# Designing a nanobody against Salmonella YchF

An arginine on a strand of the target offers a binder both a positive charge to pair with and a long side chain to lean on. Around it lie aromatic side chains, an acidic loop and a stretch of helix. The target is the ribosome-binding ATPase YchF from Salmonella enterica, and the sequence here may be just one domain of it.

Target sequence: MRTFFTAGSDEDRAWTFHAGYKAPQAAGVIHTDFEKGFIKAEVYNCEDLFLYKTEQKVKEAGKLRMEGKEYVVQDGDIMHFRFNV

Starting nanobody: DVQLVESGGGLVQPGGSLRLSCAYSGSNIRLAIADWYRQAPGKERELVAGIRIKLDTGADSTNYADSVKGRFTISRDSAKNTVYLQMNSLKPEDTAVYYCNAMLFRGPTLYNYWGQGTQVTVSS

Predicted structure:
């Protein structure tokens, strides 16, 4: 079992997923409807957050990425999901 | 900006009842998921109850931790942008800070928000 996080303004939320999940499947862990509606996600990892200290610094370092439906989610990923809603 | 505010906590005798409220506010927002967590001193934060809103129908799907099933009820009032936790038959082990977590759409993007917490104390 692996962990990804959804980010917000204050504190992230952890979600448990199986290794090998792609980004739409990870979104489906949050809500069963979200797999079908997935468009893309902004992704960075806790390892980069630890190194660069803030999301803004991670972004400035070029480590905040836009990922599509084929992205295999990694342990410790922090994700902002976008949906067709 | 988005804000979550919990209220309704307090001191209550065993067997009593409380209703917690989680009011969410912001422009261009739509609730997708709301969860109540609690954290007792020296323990990890644990999920208590959750509500998920079906995107196509708007119908609610609810779930509960085994320790509160049959005693707690999660609900919402969309006109008031508020999620509720009705807590009945309260026990001393329900004593904790209760937190609202909400997943809200702001346009197409899903964001995660936590409230500041409200204390619930169950004692004689």
């Amino acid at each position: 079992m692996r962990t990804f996080f959804t980010a917000g303004s204050d504190e992230d939320r952890a979600w448990t997923f199986h290794a090998g999940y792609k980004a739409p499947q990870a979104a489906g862990v949050i809500h069963t409807d979200f797999e079908k509606g997935f468009i893309k996600a902004e992704v960075y990892n806790c390892e980069d957050l630890f190194l660069y200290k803030t999301e803004q610094k991670v972004k400035e370092a070029g480590k905040l990425r836009m990922e599509g439906k084929e992205y295999v989610v990694q342990d410790g990923d922090i994700m902002h999901f976008r949906f067709n809603v | 900006d988005v804000q979550l505010v919990e209220s309704g906590g307090g001191l209550v005798q065993p067997g009593g009842s409380l209703r917690l409220s989680c009011a969410y506010s912001g422009s261009n927002i739509r609730l997708a998921i709301a969860d109540w967590y609690r954290q007792a001193p020296g323990k990890e934060r644990e999920l208590v109850a959750g509500i998920r809103i079906k995107l196509d129908t708007g119908a609610d799907s609810t779930n509960y931790a085994d320790s509160v099933k049959g005693r707690f009820t999660i609900s919402r009032d969309s006109a008031k942008n508020t999620v509720y936790l009705q807590m009945n038959s309260l026990k001393p082990e329900d004593t904790a800070v209760y937190y609202c977590n909400a997943m809200l759409f702001r346009g197409p993007t899903l964001y995660n928000y936590w409230g500041q917490g409200t204390q619930v104390t169950v004692s004689s």

Residues are numbered sequentially along each chain, with no antibody numbering scheme. All structures here are computed, and each verdict on binding is a prediction drawn from a modeled interface rather than a measurement.

That arginine is Arg13, met at the start by the binder's Asp35, Tyr37 and Asn101. The binder's CDR2 loop lies against target His31 and Asp33, while CDR3 pairs with the strand carrying target Phe81 and Phe83. Each candidate is made from, and compared with, the best design so far, called the reference.

1. Q: How does L110F, in CDR3, change predicted affinity for the target? A: It probably lowers it sharply. The binder's Leu110 rests against target Phe34 and Phe83, and its backbone hydrogen-bonds to that of target Phe81. With phenylalanine, the candidate cannot be placed reliably on the target. The ring may be too bulky for this spot, and the starting design remains the reference.

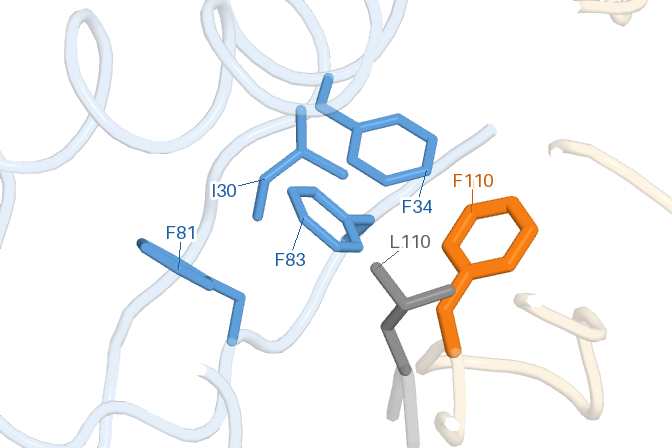
L110F is shown with the old side chain in gray, the new one in orange, and target Ile30, Phe34, Phe81 and Phe83 in blue. Dashes in these pictures mark polar contacts in a single prediction; the description keeps to bonds found in a majority of the models.

2. Q: Does the R52K candidate show enhanced predicted affinity over the reference? A: Yes, enhanced. In CDR2, Arg52 leans on target His31. Lysine keeps that contact and the positive charge, and adds a hydrogen bond to the backbone of target Ile30, which the binder's Leu110 now touches too. The slimmer side chain may allow a closer fit. R52K is carried forward.

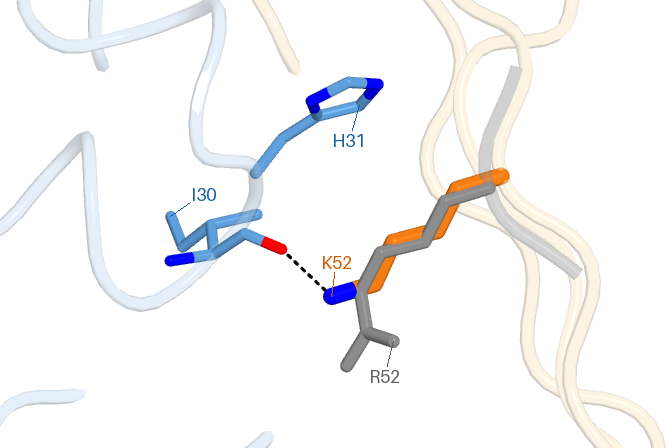
R52K is shown beside target Ile30 and His31.

3. Q: Plainly, are L55Y and Y113W together expected to help or harm binding? A: They harm it. In CDR2, Tyr55 keeps leucine's contact with target Phe34 and touches Val85, but gives up the packing and backbone hydrogen bond with target Asp33. In CDR3, Trp113 covers target Gly8 and Ser9 as tyrosine does. Neighboring contacts shift as well: the binder's Asn112 gains hydrogen bonds to target Thr6 and Ala7 but leaves Arg13. Neither substitution can be blamed alone, and both are dropped.

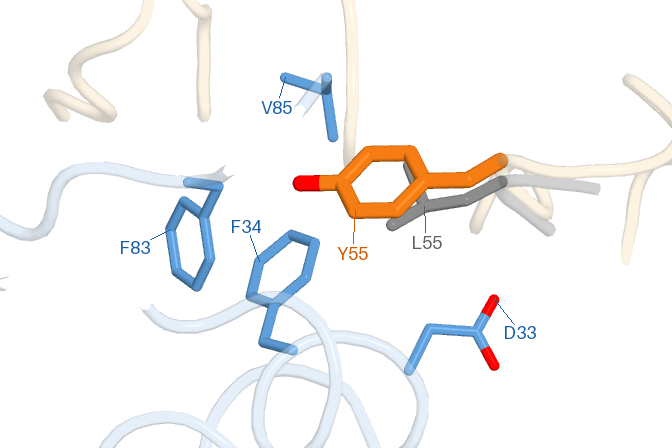
L55Y is shown with target Asp33, Phe34, Phe83 and Val85.

4. Q: Do F105I and Y111R, both in CDR3, favor or disfavor modeled binding? A: They strongly disfavor it. The binder's Phe105 nestles among target Phe34, Phe83 and Val85, while its Tyr111 lies against target Gly8 and His80. The candidate yields no trustworthy bound structure. Removing both rings plausibly costs packing, though their separate shares are unknown. The reference stands.

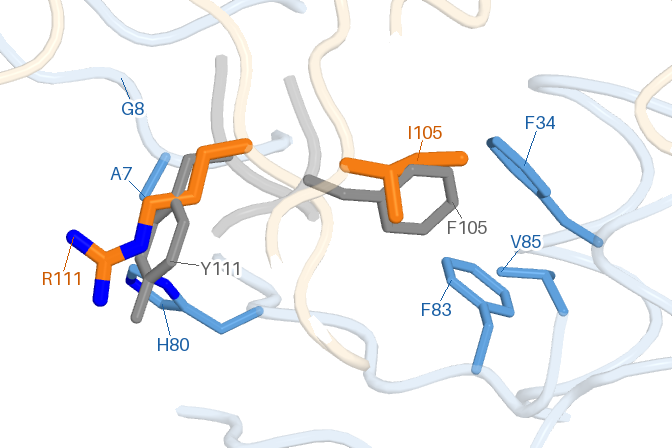
F105I and Y111R are shown with target Ala7, Gly8, Phe34, His80, Phe83 and Val85.

5. Q: Is the Y113D candidate predicted to bind better than, worse than or the same as the reference? A: Worse. In CDR3, Tyr113 covers target Gly8 and Ser9, whereas aspartate hydrogen-bonds to that serine's side chain and backbone. Elsewhere, the binder's Tyr37 and Tyr111 lose packing, and its Lys52 loses the bond to target Ile30. The new polar contacts apparently do not repay these losses, so tyrosine stays.

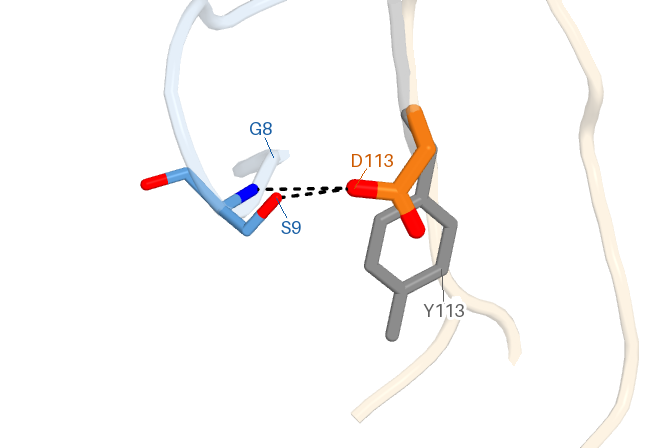
Y113D is shown next to target Gly8 and Ser9.

6. Q: How do I33V and P108R together change predicted affinity? A: They probably raise it. In CDR1, the shorter Val33 keeps isoleucine's contact with target His31 but no longer reaches Ile30. In CDR3, Arg108 preserves proline's backbone pairing with target Phe83 and adds a hydrogen bond to target Asn84. That bond may contribute, but this comparison cannot divide the credit. Both substitutions enter the reference.

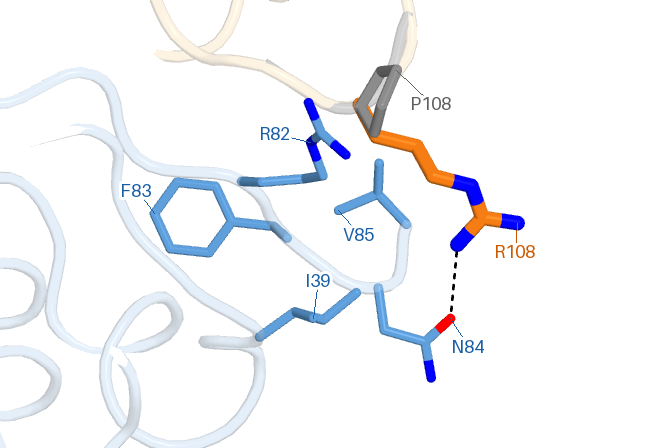
P108R is shown with target Ile39, Arg82, Phe83, Asn84 and Val85.

7. Q: Does M103Q enhance computed affinity over the reference? A: Yes, it does. In CDR3, Met103 touches target Thr6 and Ile30. Glutamine instead hydrogen-bonds to Thr6 and lies against target Trp15, while the binder's Asn101 loses its packing on target Arg13. An amide of similar length to methionine seems well suited to a spot that offers a threonine hydroxyl. M103Q is carried forward.

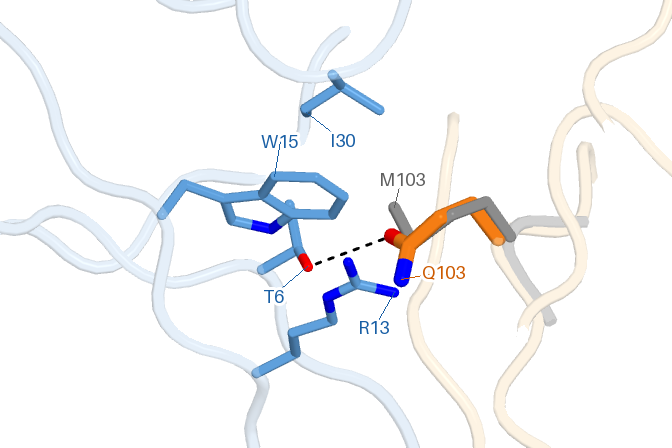
M103Q is shown among target Thr6, Arg13, Trp15 and Ile30.

8. Q: Put simply, does Q103L help or harm predicted binding? A: It harms it. Leucine at this CDR3 position touches target Thr6, Trp15 and Ile30, but cannot make glutamine's hydrogen bond to Thr6. The binder's Asn112 bonds to that threonine instead. Both methionine and leucine fall behind glutamine, which suggests that a polar tip matters more here than nonpolar contact. Gln103 stays.

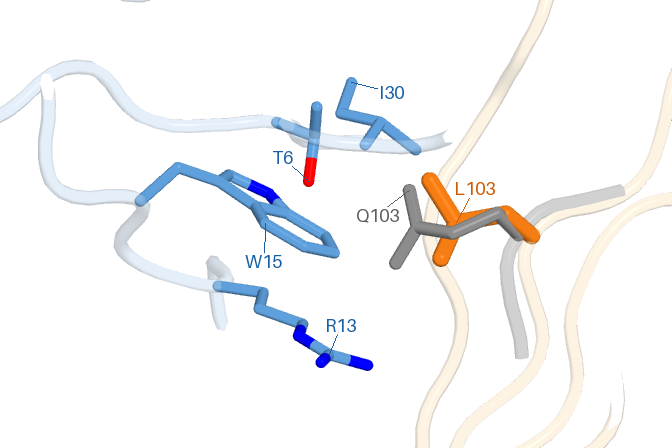
Q103L is shown among target Thr6, Arg13, Trp15 and Ile30.

9. Q: Does R108S favor modeled binding or disfavor it? A: Neither, it seems. In the current reference, Arg108 of CDR3 touches target Val85 and no longer shows its bond to Asn84. Serine loses the Val85 contact but keeps the backbone pairing with target Phe83. The backbone therefore looks more important than arginine's length or charge. The reference keeps Arg108.

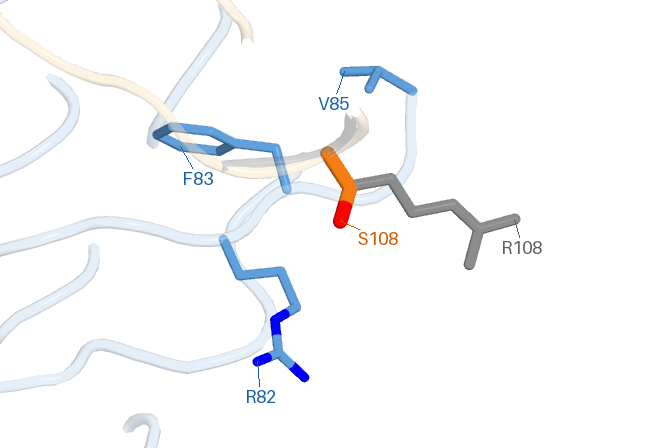
R108S is shown with target Arg82, Phe83 and Val85.

10. Q: With R108W and Y113P, is predicted binding better, worse or the same? A: Much worse. The binder's Arg108 pairs with target Phe83 and touches Val85, and its Tyr113 covers target Gly8 and Ser9. The candidate has no dependable placement to compare with these. Proline could distort the CDR3 backbone, or tryptophan could crowd the strand pairing. Neither is kept.

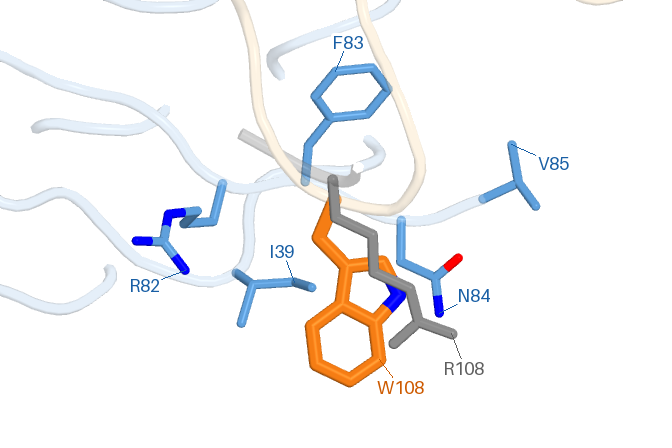
R108W is shown with target Ile39, Arg82, Phe83, Asn84 and Val85.

11. Q: What do R30I and K52M do to expected affinity? A: They probably lower it greatly. Arg30 in CDR1 only grazes target Val85, and Lys52 in CDR2 rests on target His31. Both substitutions replace a positive charge with a nonpolar side chain, and the modeled complex becomes unreliable. These modest contacts do not explain so large a drop. The reference is unchanged.

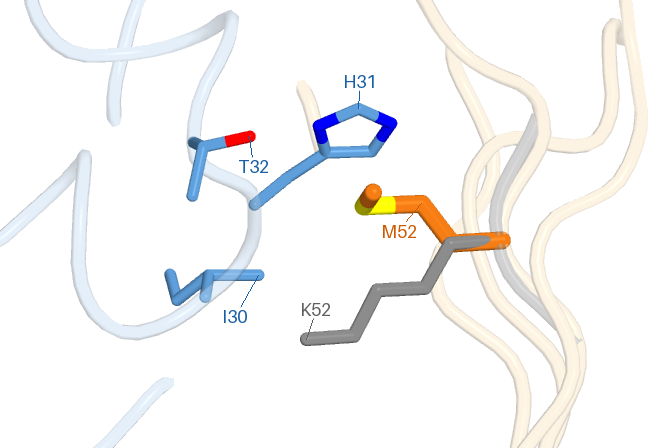
K52M is shown with target Ile30, His31 and Thr32, with the candidate laid onto the earlier design's pose.

12. Q: Does the candidate with V33D and K54V show enhanced predicted affinity? A: No, greatly diminished. In CDR1, Val33 sits against target His31, while aspartate in its place merely brushes target Arg13 and Ile30. In CDR2, position 54 hardly reaches target His31 and Asp33 as either lysine or valine. Putting a charge in place of valine's nonpolar contact is a plausible cause, but K54V may share the blame. Both are dropped.

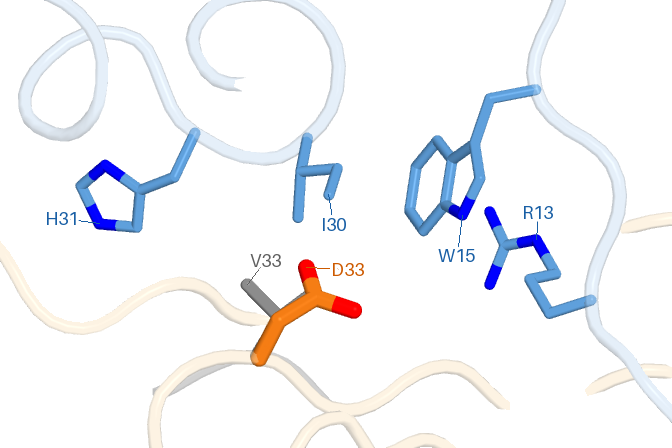
The binder's V33D is shown with target Arg13, Trp15, Ile30 and His31.

13. Q: In plain terms, is Y111I predicted to help or harm binding? A: It harms it badly. The ring of Tyr111 in CDR3 lies against target Gly8 and His80, whereas isoleucine only skims target Ala7 and Gly8. Its neighbors loosen too: Thr109 leaves target His80, and Asn112 loses packing on target Ala7 and backbone pairing with Gly8. Tyrosine appears to brace this whole stretch, and it stays.

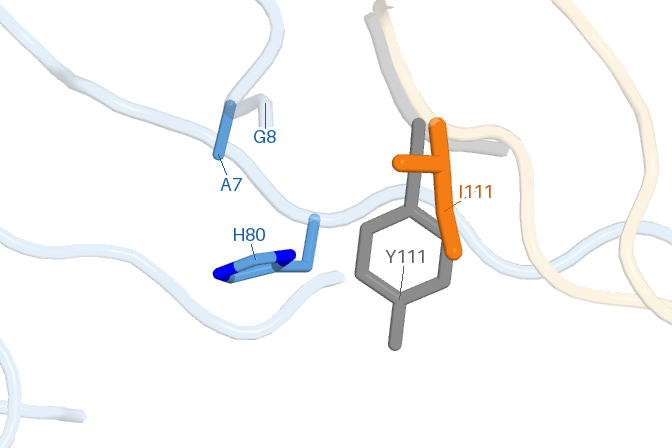
Y111I is shown beside target Ala7, Gly8 and His80.

14. Q: Does N112R favor or disfavor computed binding? A: It heavily disfavors it. In CDR3, Asn112 is tucked against target Thr6, Ala7 and Arg13, and hydrogen-bonds to the target backbone at Ala7, Gly8 and Glu11. With arginine, no convincing complex emerges. A long, positive side chain probably fits poorly in such close quarters, especially beside the target's own arginine. Asn112 stays.

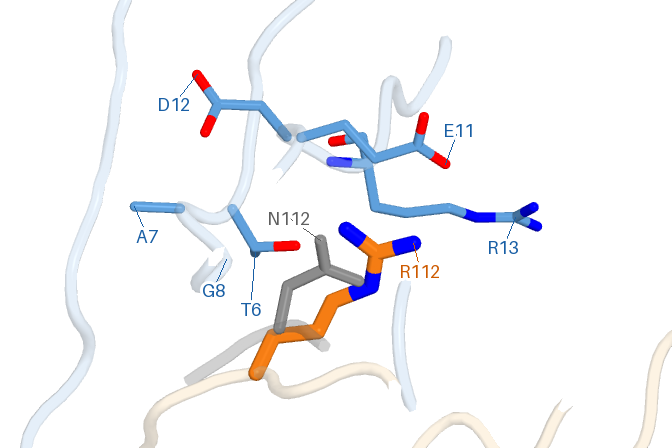
N112R is shown with target Thr6, Ala7, Gly8, Glu11, Asp12 and Arg13.

15. Q: Is L55D better, worse or the same as the reference for predicted binding? A: About the same. In CDR2, Leu55 touches target Asp33, Phe34 and Val85 and makes a backbone hydrogen bond with the first of these. Aspartate makes no lasting contact, although the binder's Ala32 now meets target Phe34. That may compensate, or leucine may contribute less than its contacts suggest. The reference keeps Leu55.

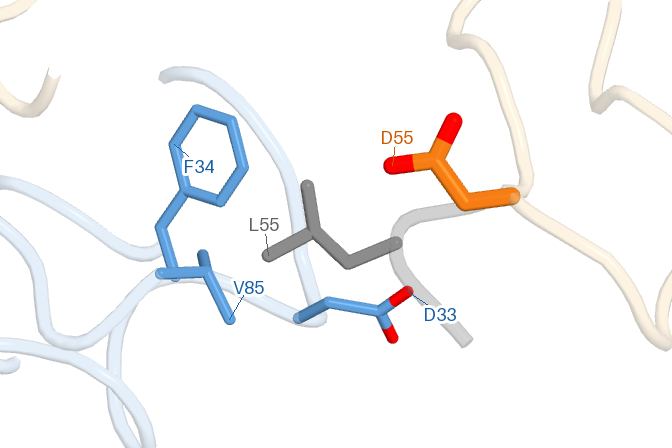
L55D is shown with target Asp33, Phe34 and Val85.

16. Q: How do I53T and L110S change modeled affinity? A: They probably lower it. In CDR2, Thr53 retains isoleucine's backbone hydrogen bond with target His31. In CDR3, Ser110 still pairs with target Phe81 and touches Phe34 and Phe83, but lacks leucine's reach to target Ile30. Small, polar serine may underfill this nonpolar patch, though its effect cannot be separated from that of I53T. Neither is kept.

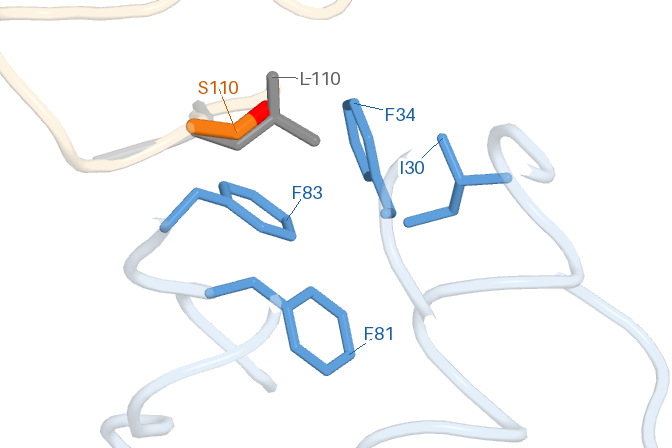
L110S is shown with target Ile30, Phe34, Phe81 and Phe83.

17. Q: Does D35Y give enhanced predicted affinity over the reference? A: No, comparable. Asp35 in CDR1 forms a salt bridge with target Arg13. Tyrosine trades this for packing against target Trp15, and the binder's Tyr37 stops packing against the arginine. The aromatic contact may roughly offset what is lost. The reference keeps Asp35.

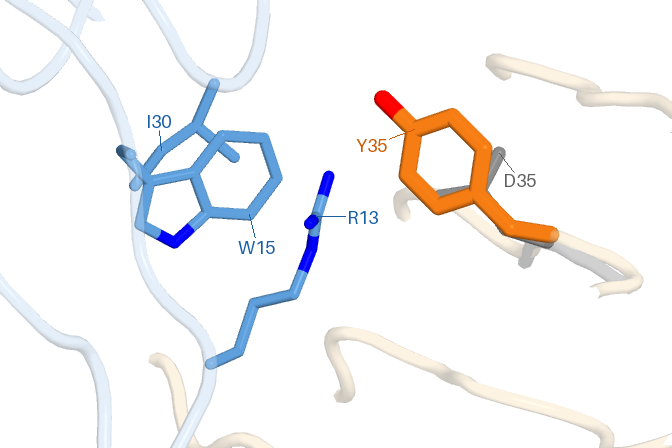
D35Y is shown with target Arg13, Trp15 and Ile30.

18. Q: Plainly, does K54R help or harm expected binding? A: Neither, really. In the reference, Lys54 of CDR2 only brushes target His31 and Asp33. Arginine lies against that aspartate and forms a salt bridge with it. Charge pairs near solvent often gain little because water competes for both partners, which may be the case here. Lys54 stays.

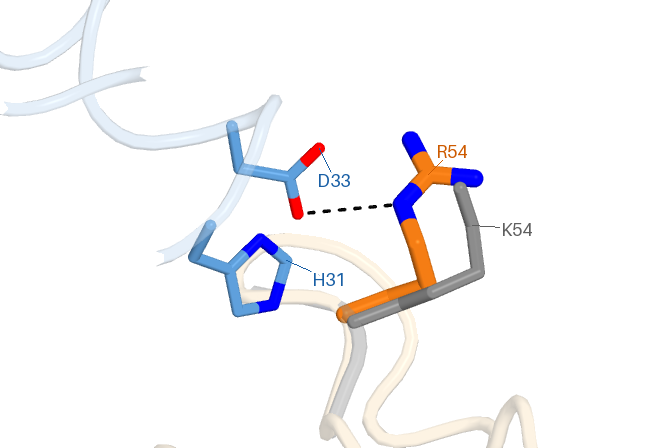
K54R is shown beside target His31 and Asp33.

19. Q: Does N101Q favor predicted binding or disfavor it? A: It disfavors it. Asn101 in CDR3 hydrogen-bonds to target Arg13. The longer glutamine keeps that bond and also presses against the arginine, but the binder's Tyr37 loses its own packing there. The extra length may disturb a better arrangement, so Asn101 stays.

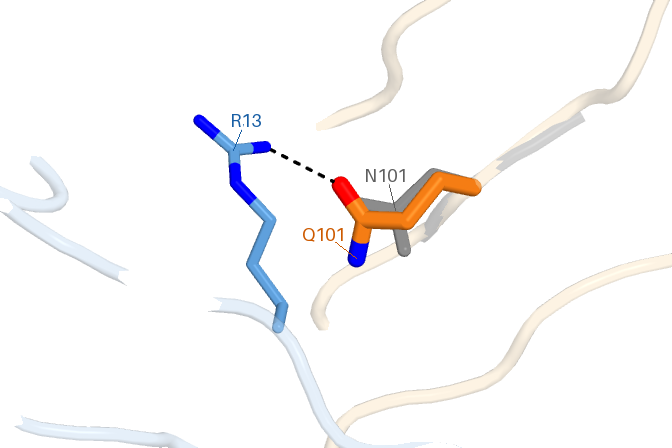
N101Q is shown next to target Arg13.

The best design overall is candidate 7, which carries I33V, R52K, M103Q and P108R. It is predicted to bind far better than the starting nanobody, and its interface is modeled with confidence.

Final sequence: DVQLVESGGGLVQPGGSLRLSCAYSGSNIRLAVADWYRQAPGKERELVAGIKIKLDTGADSTNYADSVKGRFTISRDSAKNTVYLQMNSLKPEDTAVYYCNAQLFRGRTLYNYWGQGTQVTVSS

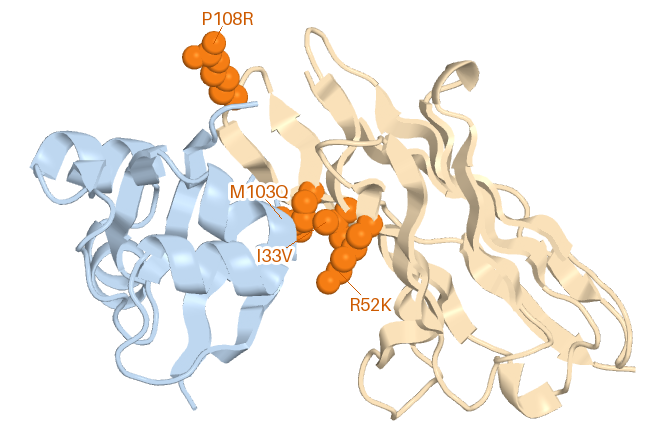
The whole final complex is shown with the target in pale blue, the binder in pale orange and the side chains that differ from the start as orange spheres.

The predictions favor a binder whose CDR3 pairs with the target's backbone and packs closely alongside it. At binder position 110, leucine suits the nonpolar patch of target Ile30, Phe34 and Phe83. Phenylalanine does far worse there, and serine does worse as part of a pair. The binder also does best with aromatic Tyr111 and Tyr113 and compact Asn112 along the target loop around Gly8. Its Phe105 looks worth keeping, although it is never changed alone.

Polar groups are favored where their reach fits: glutamine at binder position 103 for target Thr6, asparagine at 101 for target Arg13, and lysine at 52 beside target His31. The binder's Val33 and Arg108 are favored as a pair, with serine doing about as well at 108. Its framework residues Tyr37, Arg45 and Trp114 engage the target from Glu11 to Arg13, but remain untested.

Binder positions 35, 54 and 55 each tolerate a substitution, so a salt bridge or contact gained or lost need not move predicted affinity. The predictions argue against giving up the CDR3 rings, enlarging positions 101, 110 or 112, making 103 nonpolar and, less certainly, putting a negative charge at binder position 33.